The target is caspase recruitment domain-containing protein 14-like, from Boreoeutheria.

Target sequence: MCFWAENCFTLAPYTLVHPHRPARPRPVLFVPRVVGKILSKKLSLLQGFKQCPAEYLSQEEYVTWSQRGDIIQEGESIGDHHWVTRHAVESLMNTSTHALLDVRLDSVRVLHRMDIFPIIIHVSVNEKTAKRLRKGLQRLGTSEEQLLEAARQEEGELDRVPCLYSSLASDNWSDLDSLLSCVRLAIADEQKKVVWTEQSPC

Starting minibinder sequence: ELTLDDVERRFRDALPENVEISREGAKLKVRSPDSTVSIYFGEDGGVLTAEIETPDSKQLLVEDVDEEMLEALIELVRR

Predicted starting complex, target first:
Amino acid sequence: MCFWAENCFTLAPYTLVHPHRPARPRPVLFVPRVVGKILSKKLSLLQGFKQCPAEYLSQEEYVTWSQRGDIIQEGESIGDHHWVTRHAVESLMNTSTHALLDVRLDSVRVLHRMDIFPIIIHVSVNEKTAKRLRKGLQRLGTSEEQLLEAARQEEGELDRVPCLYSSLASDNWSDLDSLLSCVRLAIADEQKKVVWTEQSPC
Amino acid sequence: ELTLDDVERRFRDALPENVEISREGAKLKVRSPDSTVSIYFGEDGGVLTAEIETPDSKQLLVEDVDEEMLEALIELVRR
């Protein structure tokens, strides 16, 4: 008999993990999300990558899909009735495409419940590397300071991500083009690897 | 059935010589630059559990190590 954590939980700091070998191209998400928006525009120009669109759902459709557990996250425009959905993600995966996701890290557990295992690419940024992204940031209407603040916040959430992820150190790339090359190689490499995720409590 | 000798052999066969493999009683420890895998064996010689230590010192536990799981652990260390 398995006891609940609150009643008998005295387990050490160990986290139970389980390996997966997904056959379909894994979706990709980036930390920080601002860098992900810059990279996703460039990656979507390549074969095998597409930005995953948020889908419009009527209120009745939303209730139905939400009850089935098919909603990943609310879309970026609050109140416009667009959601990131299982349907949109799997539509891309089923056509040999890496779905480029713009979602919060707390959506990773939702994706895992759907048997979808995203590749998580962490791009480490600092004041020097933020300057390398200036043009992309300007096109987004985002300052270097806003990027650095978002990065600090999102990096603080990485400790709670229920899987292993890939980190790109700031000295691994010198400009956007070299960053894109590193990211493409990291994605290809991660797609070949066993995916290790936290198991649900028994 | 996976014995300590069999498992050690499989790690040594699959990994470059610069990966450190050590035996500490009923425990096999495999250390690579990116991770450390410890495999614990029972008194009957079968594998009980495995632990993975990440570079940031997180401790991950693997239950029910079977043949498929062992291959996944070997791949993890080979990275």

All structures and outcomes here are model predictions, untested by experiment.

## Mutant 1: L73T

Benchmarked against the starting design, our first baseline, L73T ranks lower for predicted binding. Leu73, in the binder's helix 2, rests against target Trp196, which the shorter, more polar threonine only grazes. That lost hydrophobic cover probably outweighs the new contacts made by binder Lys58 and Glu75. Leu73 stays.

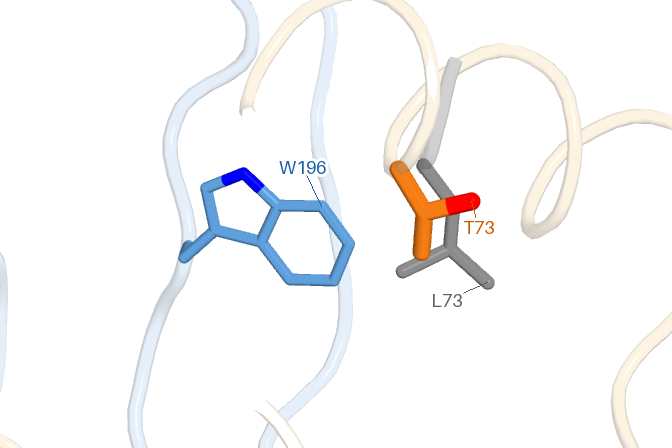
L73T beside target Trp196, with the old side chain in gray, the new one in orange and the target in blue. Dashes in these pictures mark polar contacts in a single prediction; some don't hold up in repeat predictions, and the text doesn't count them.

## Mutant 2: L61I

With L61I, predicted binding holds steady. In binder strand 5, either side chain lies against target Tyr14 and Leu16, while the backbone hydrogen-bonds to that of target Thr15 and Val17. Binder Glu51 loses its hold on target Tyr14 at no evident cost. The baseline is unchanged.

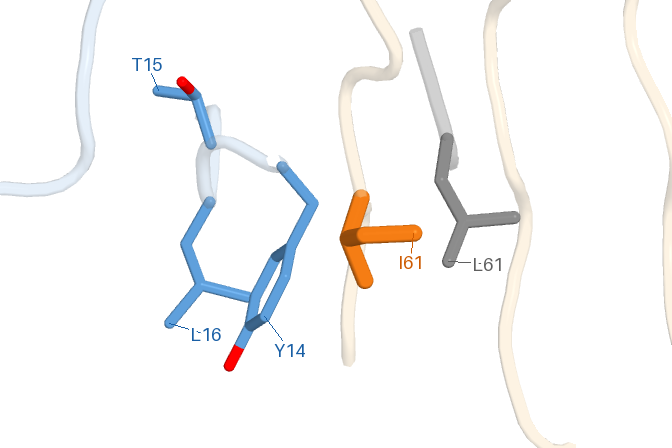
L61I with target Tyr14, Thr15 and Leu16.

## Mutant 3: L76I

With L76I, modelled binding comes out about equal to the baseline. In binder helix 2, leucine only brushes target Leu164 and Trp196, whereas isoleucine settles against Trp196. Binder Glu75 trades its salt bridge with target Arg21 for a hydrogen bond to the target's Val194 backbone, so gains and losses may cancel. The change is not kept.

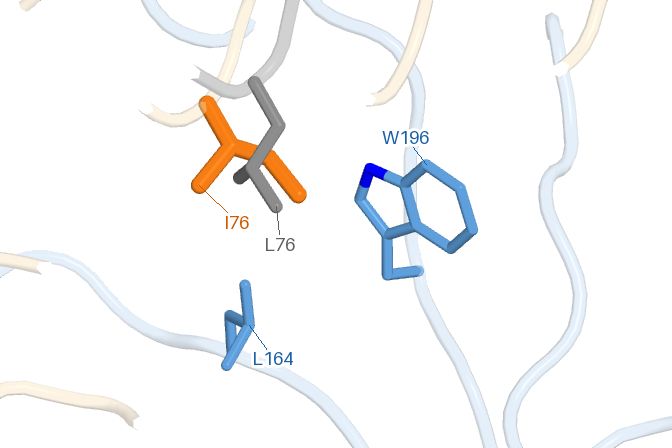
L76I with target Leu164 and Trp196.

## Mutant 4: M69E and A72Q

Introducing M69E and A72Q sharply decreases predicted affinity. In the baseline, both helix 2 residues touch target Pro19 and Trp196, and Ala72 also meets target Val194. The mutant cannot be placed reliably on the target. Polar side chains plausibly suit this hydrophobic patch poorly, though neither change can be singled out. Both are dropped.

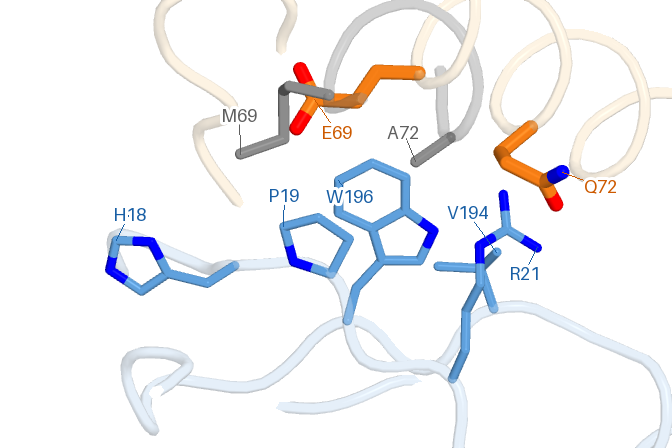
M69E and A72Q near target Pro19, Val194 and Trp196.

## Mutant 5: A72V and E75M

What A72V and E75M produce is much weaker predicted binding. Valine adds a branched side chain where binder Ala72 fits against target Pro19, Val194 and Trp196, and methionine removes the charge that pairs with target Arg21. No dependable bound structure emerges to show which matters more. The baseline stands.

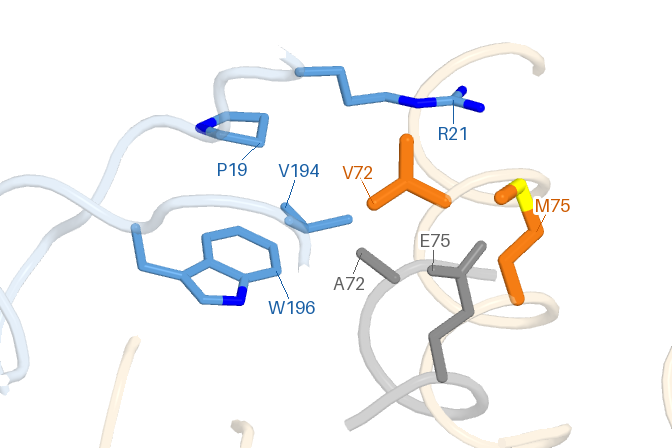
A72V and E75M with target Pro19, Arg21, Val194 and Trp196.

## Mutant 6: E75R and L76E

With E75R and L76E installed, the design is expected to be an inferior binder. Arginine puts a positive charge where binder Glu75 pairs with target Arg21, and glutamate brings a charge near the target's hydrophobic Leu164 and Trp196. Either could be unfavorable, but the mutant's placement is too uncertain to tell. Neither is kept.

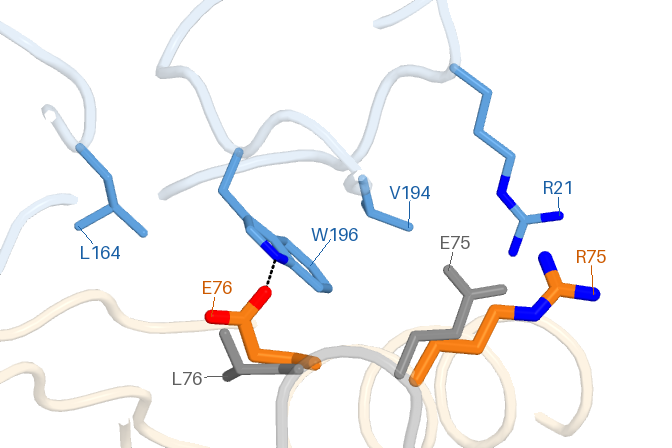
E75R and L76E with target Arg21, Leu164, Val194 and Trp196.

## Mutant 7: L60H, L61K and R79H

Against the baseline, the mutant with L60H, L61K and R79H ranks about equally for predicted binding. In binder strand 5, His60 keeps the contact with target Val17, reaches Leu164 and hydrogen-bonds to Thr15. Binder Lys61 preserves the backbone pairing and the contact with target Tyr14 but lets go of Leu16. Binder His79 gives up arginine's contacts with target Glu190 and Lys193. These effects may offset each other, and none of the changes is carried forward.

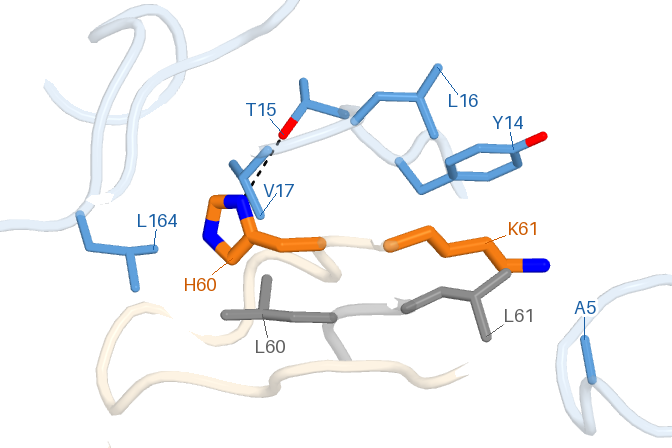
L60H and L61K with target Tyr14, Thr15, Leu16, Val17 and Leu164.

## Mutant 8: A72F, L73F and R79N

With A72F, L73F and R79N, computed binding stays about level. Binder Phe72 keeps alanine's partners and adds target Arg21, Phe73 still covers target Trp196, and Asn79 only skims target Lys193. Helix 2 apparently has room for aromatic rings, but the combination brings no advantage and is set aside.

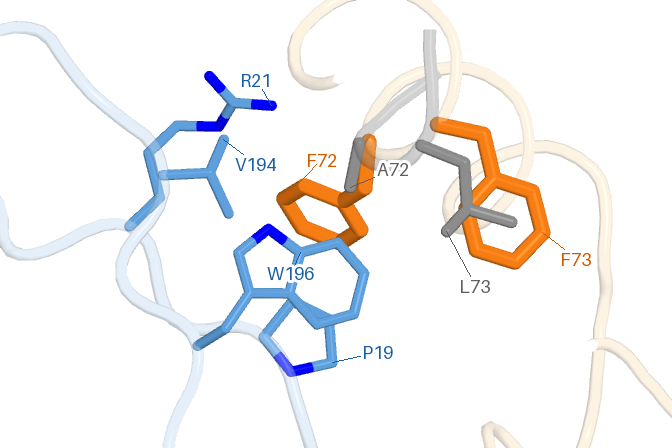
A72F and L73F with target Pro19, Arg21, Val194 and Trp196.

## Mutant 9: K58N

With K58N, predicted binding comes out close to the baseline. Lys58, in a binder loop, hydrogen-bonds to the backbone of target Asp159, while asparagine finds no lasting partner. Binder Glu75 also leaves target Arg21 and leans on Val194. Neither lost interaction seems essential here. Lys58 stays.

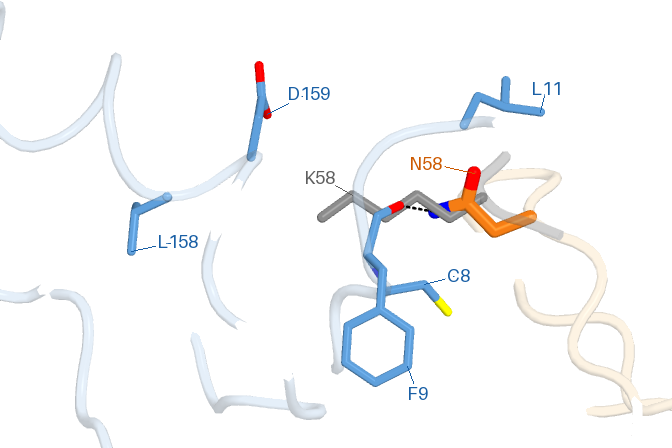
K58N near target Leu158 and Asp159.

## Mutant 10: R79Q

Introducing R79Q increases predicted affinity. The binder's terminal arginine forms a salt bridge with target Glu190 but also presses against the positively charged target Lys193. Neutral glutamine engages neither consistently, and binder Glu75 adds a contact with target Val194. Relief of charge repulsion may explain the gain. If so, the accompanying changes may mask a similar benefit from histidine or asparagine in mutants 7 and 8. R79Q joins the baseline.

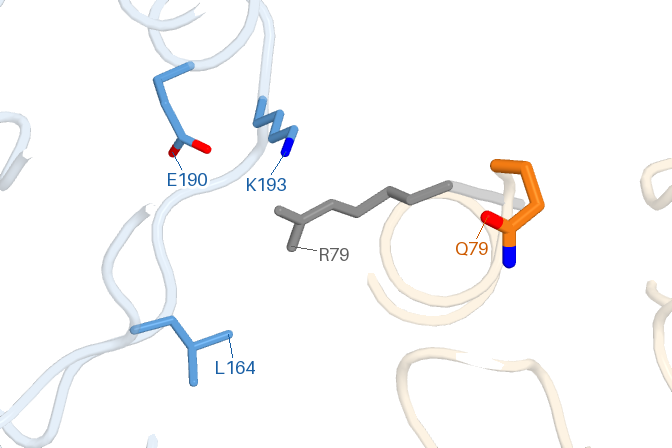
R79Q with target Leu164, Glu190 and Lys193.

## Mutant 11: L73Y and E75G

L73Y and E75G together produce far weaker modelled binding. Tyrosine brings a hydroxyl to where binder Leu73 covers target Trp196. Glycine removes the side chain that meets target Arg21 and Val194, and it tends to destabilize helices. With no trustworthy model of this complex, these remain possible causes only. Both changes are dropped.

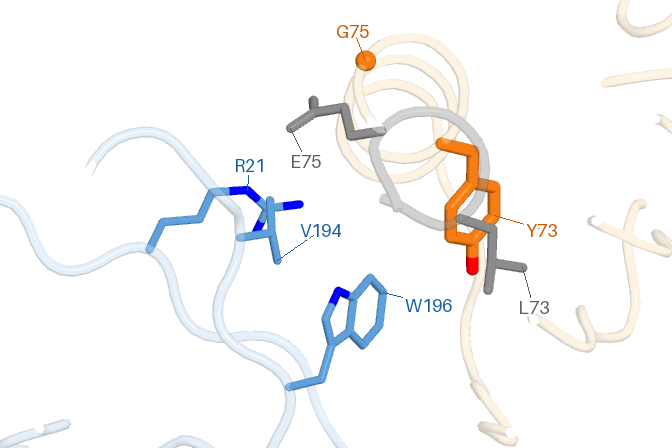
L73Y and E75G with target Arg21, Val194 and Trp196.

## Mutant 12: S35Y

With S35Y installed, the design is predicted to be a superior binder. Ser35, in a binder loop, has no stable contact with the target, but tyrosine reaches target Leu164. The ring probably helps by covering that hydrophobic side chain. This mutant becomes the baseline.

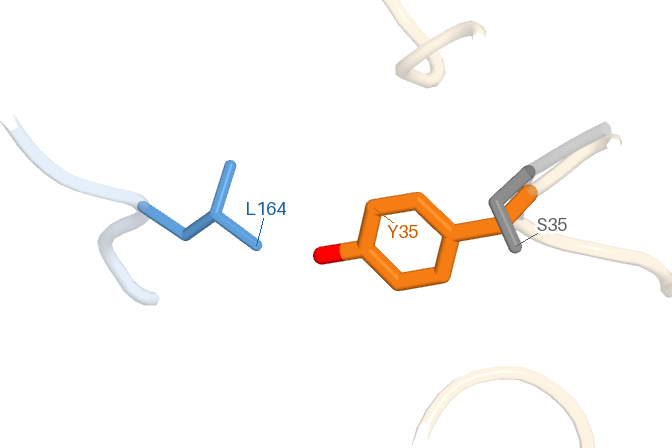
S35Y with target Leu164.

## Mutant 13: Y35E

Compared with the baseline, Y35E ranks lower for predicted binding. Glutamate does not maintain tyrosine's contact with target Leu164, which supports the idea that nonpolar packing is what this binder position contributes. Tyr35 stays.

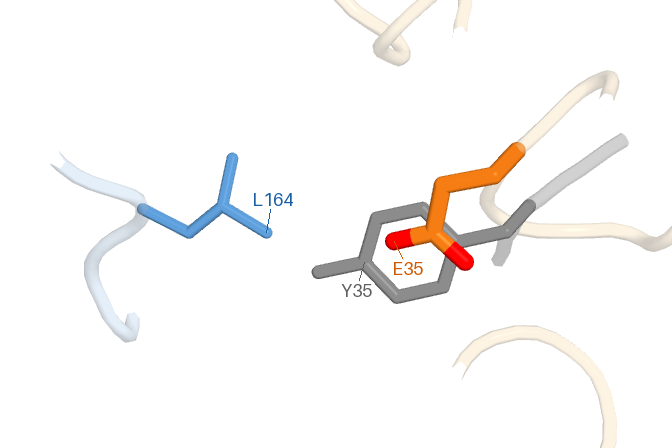
Y35E with target Leu164.

## Mutant 14: E51R and L61E

With E51R and L61E, predicted binding improves. In binder strand 4, Arg51 still lies against target Tyr14 but lacks glutamate's hydrogen bond to it. Binder Glu61 keeps leucine's backbone pairing and its contacts with target Tyr14 and Leu16. The contacts do not explain the gain, although arginine might interact favorably with the aromatic ring or with Glu61. Both changes enter the baseline.

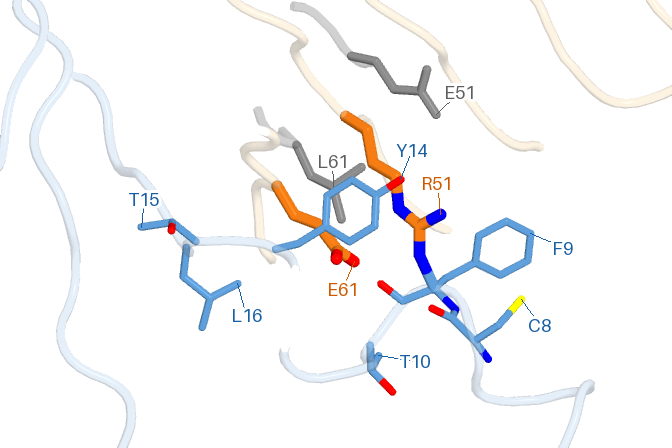
E51R and L61E near target Tyr14, Thr15 and Leu16.

## Mutant 15: Q59K

With Q59K, computed binding comes out weaker than for the baseline. In binder strand 5, lysine retains glutamine's contact with target Tyr14 and backbone bond to Thr15, and it also touches target Pro13. However, binder Tyr35 comes away from target Leu164, so the cost may be indirect. Gln59 stays.

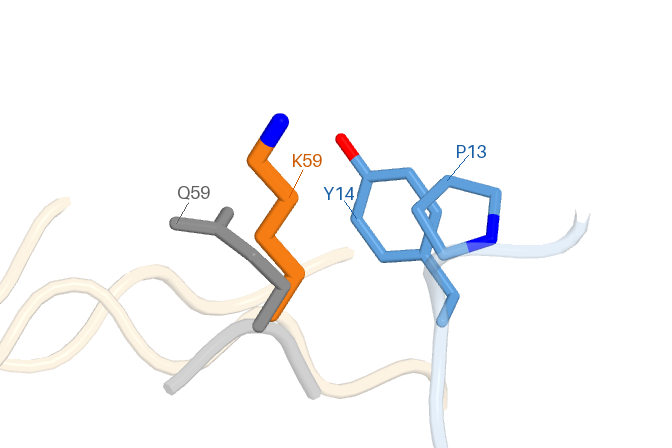
Q59K with target Pro13 and Tyr14.

## Mutant 16: E53D, D56Q and L76T

Introducing E53D, D56Q and L76T raises predicted affinity. In binder strand 4, Asp53 touches and hydrogen-bonds to target Tyr14, where glutamate has no regular partner. Replacing the binder's loop residue Asp56 removes a negative charge near target Asp159, and the glutamine lies against target Leu164 and Tyr165, bonding to the latter's backbone. Binder Thr76 hydrogen-bonds to target Trp196 in place of leucine's packing.

Nearby, binder Thr54 meets target Leu164 as binder Tyr35 leaves it. Binder Ser57 and Lys58 gain hydrogen bonds to target Asp159 and the Val161 backbone, respectively. Less repulsion may let the loop settle closer, but no single change can be credited. All three are carried forward.

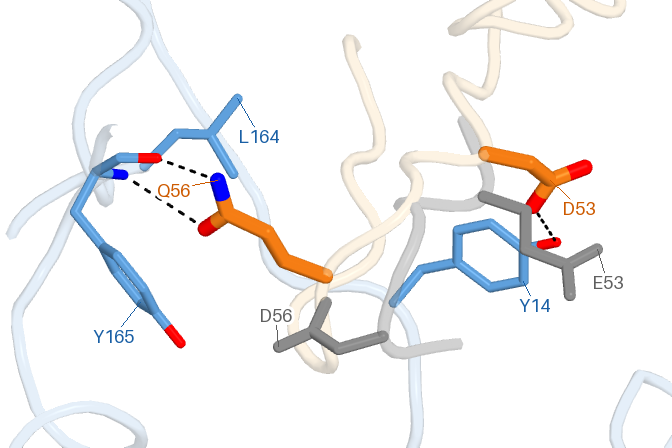
E53D and D56Q with target Tyr14, Leu164 and Tyr165.

## Mutant 17: T54S

What T54S produces is weaker predicted binding. Serine still touches target Leu164, but binder Gln56 loses that contact and binder Ser57 loses its hydrogen bond to target Asp159. Threonine's extra methyl group probably helps hold the loop in shape. Thr54 stays.

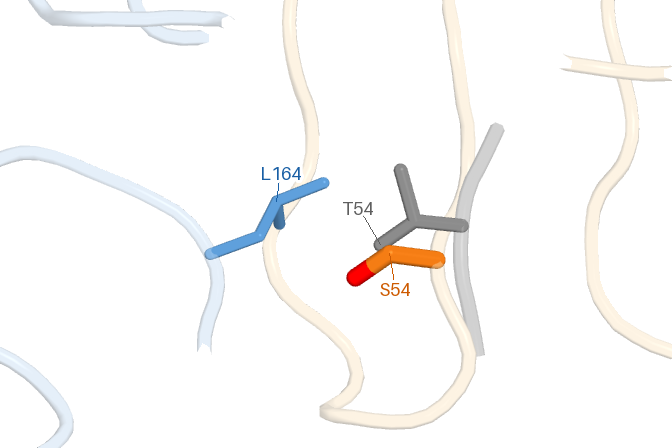
T54S with target Leu164.

## Final design

The best design is mutant 16, which carries S35Y, E51R, E53D, D56Q, L61E, L76T and R79Q. Its predicted binding is far better than that of the starting design, and its interface is modelled with confidence.

Final sequence: ELTLDDVERRFRDALPENVEISREGAKLKVRSPDYTVSIYFGEDGGVLTARIDTPQSKQLEVEDVDEEMLEALIETVRQ

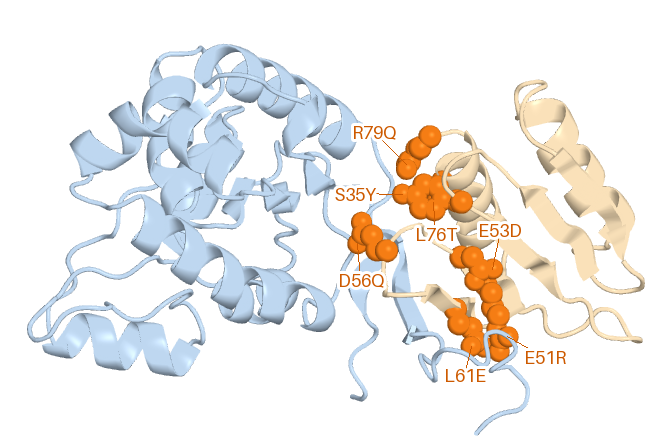
The whole final complex, with the target in pale blue, the binder in pale orange and the side chains that differ from the start as orange spheres.

## What this target wants

The predictions favor a binder strand whose backbone, at positions 59 and 61, pairs with target Thr15 and Val17. Position 61 accepts varied side chains, while 59 does better with glutamine than lysine. Binder Arg51 and Asp53 add contacts around target Tyr14, though each is tested only alongside other changes.

On helix 2, the models favor nonpolar residues at 69, 72 and 73 against the target's Pro19, Val194 and Trp196 patch. Position 76 can meet Trp196 with either an aliphatic side chain or a threonine hydrogen bond. Binder Glu75 is worth keeping, since every mutant replacing it fares worse, although each carries a second change and the salt bridge itself appears dispensable.

Around target Leu164, the favored binder loops offer packing surface: tyrosine over serine or glutamate at 35, threonine over serine at 54, and glutamine at 56 as part of a combination. Tyr35's contact is absent from the final model, so its continued value is uncertain.

The predictions argue against threonine at binder position 73 and against polar residues at 69 and 72 together. They also suggest avoiding like charges across the interface, such as binder Arg79 beside target Lys193 or binder Asp56 beside target Asp159.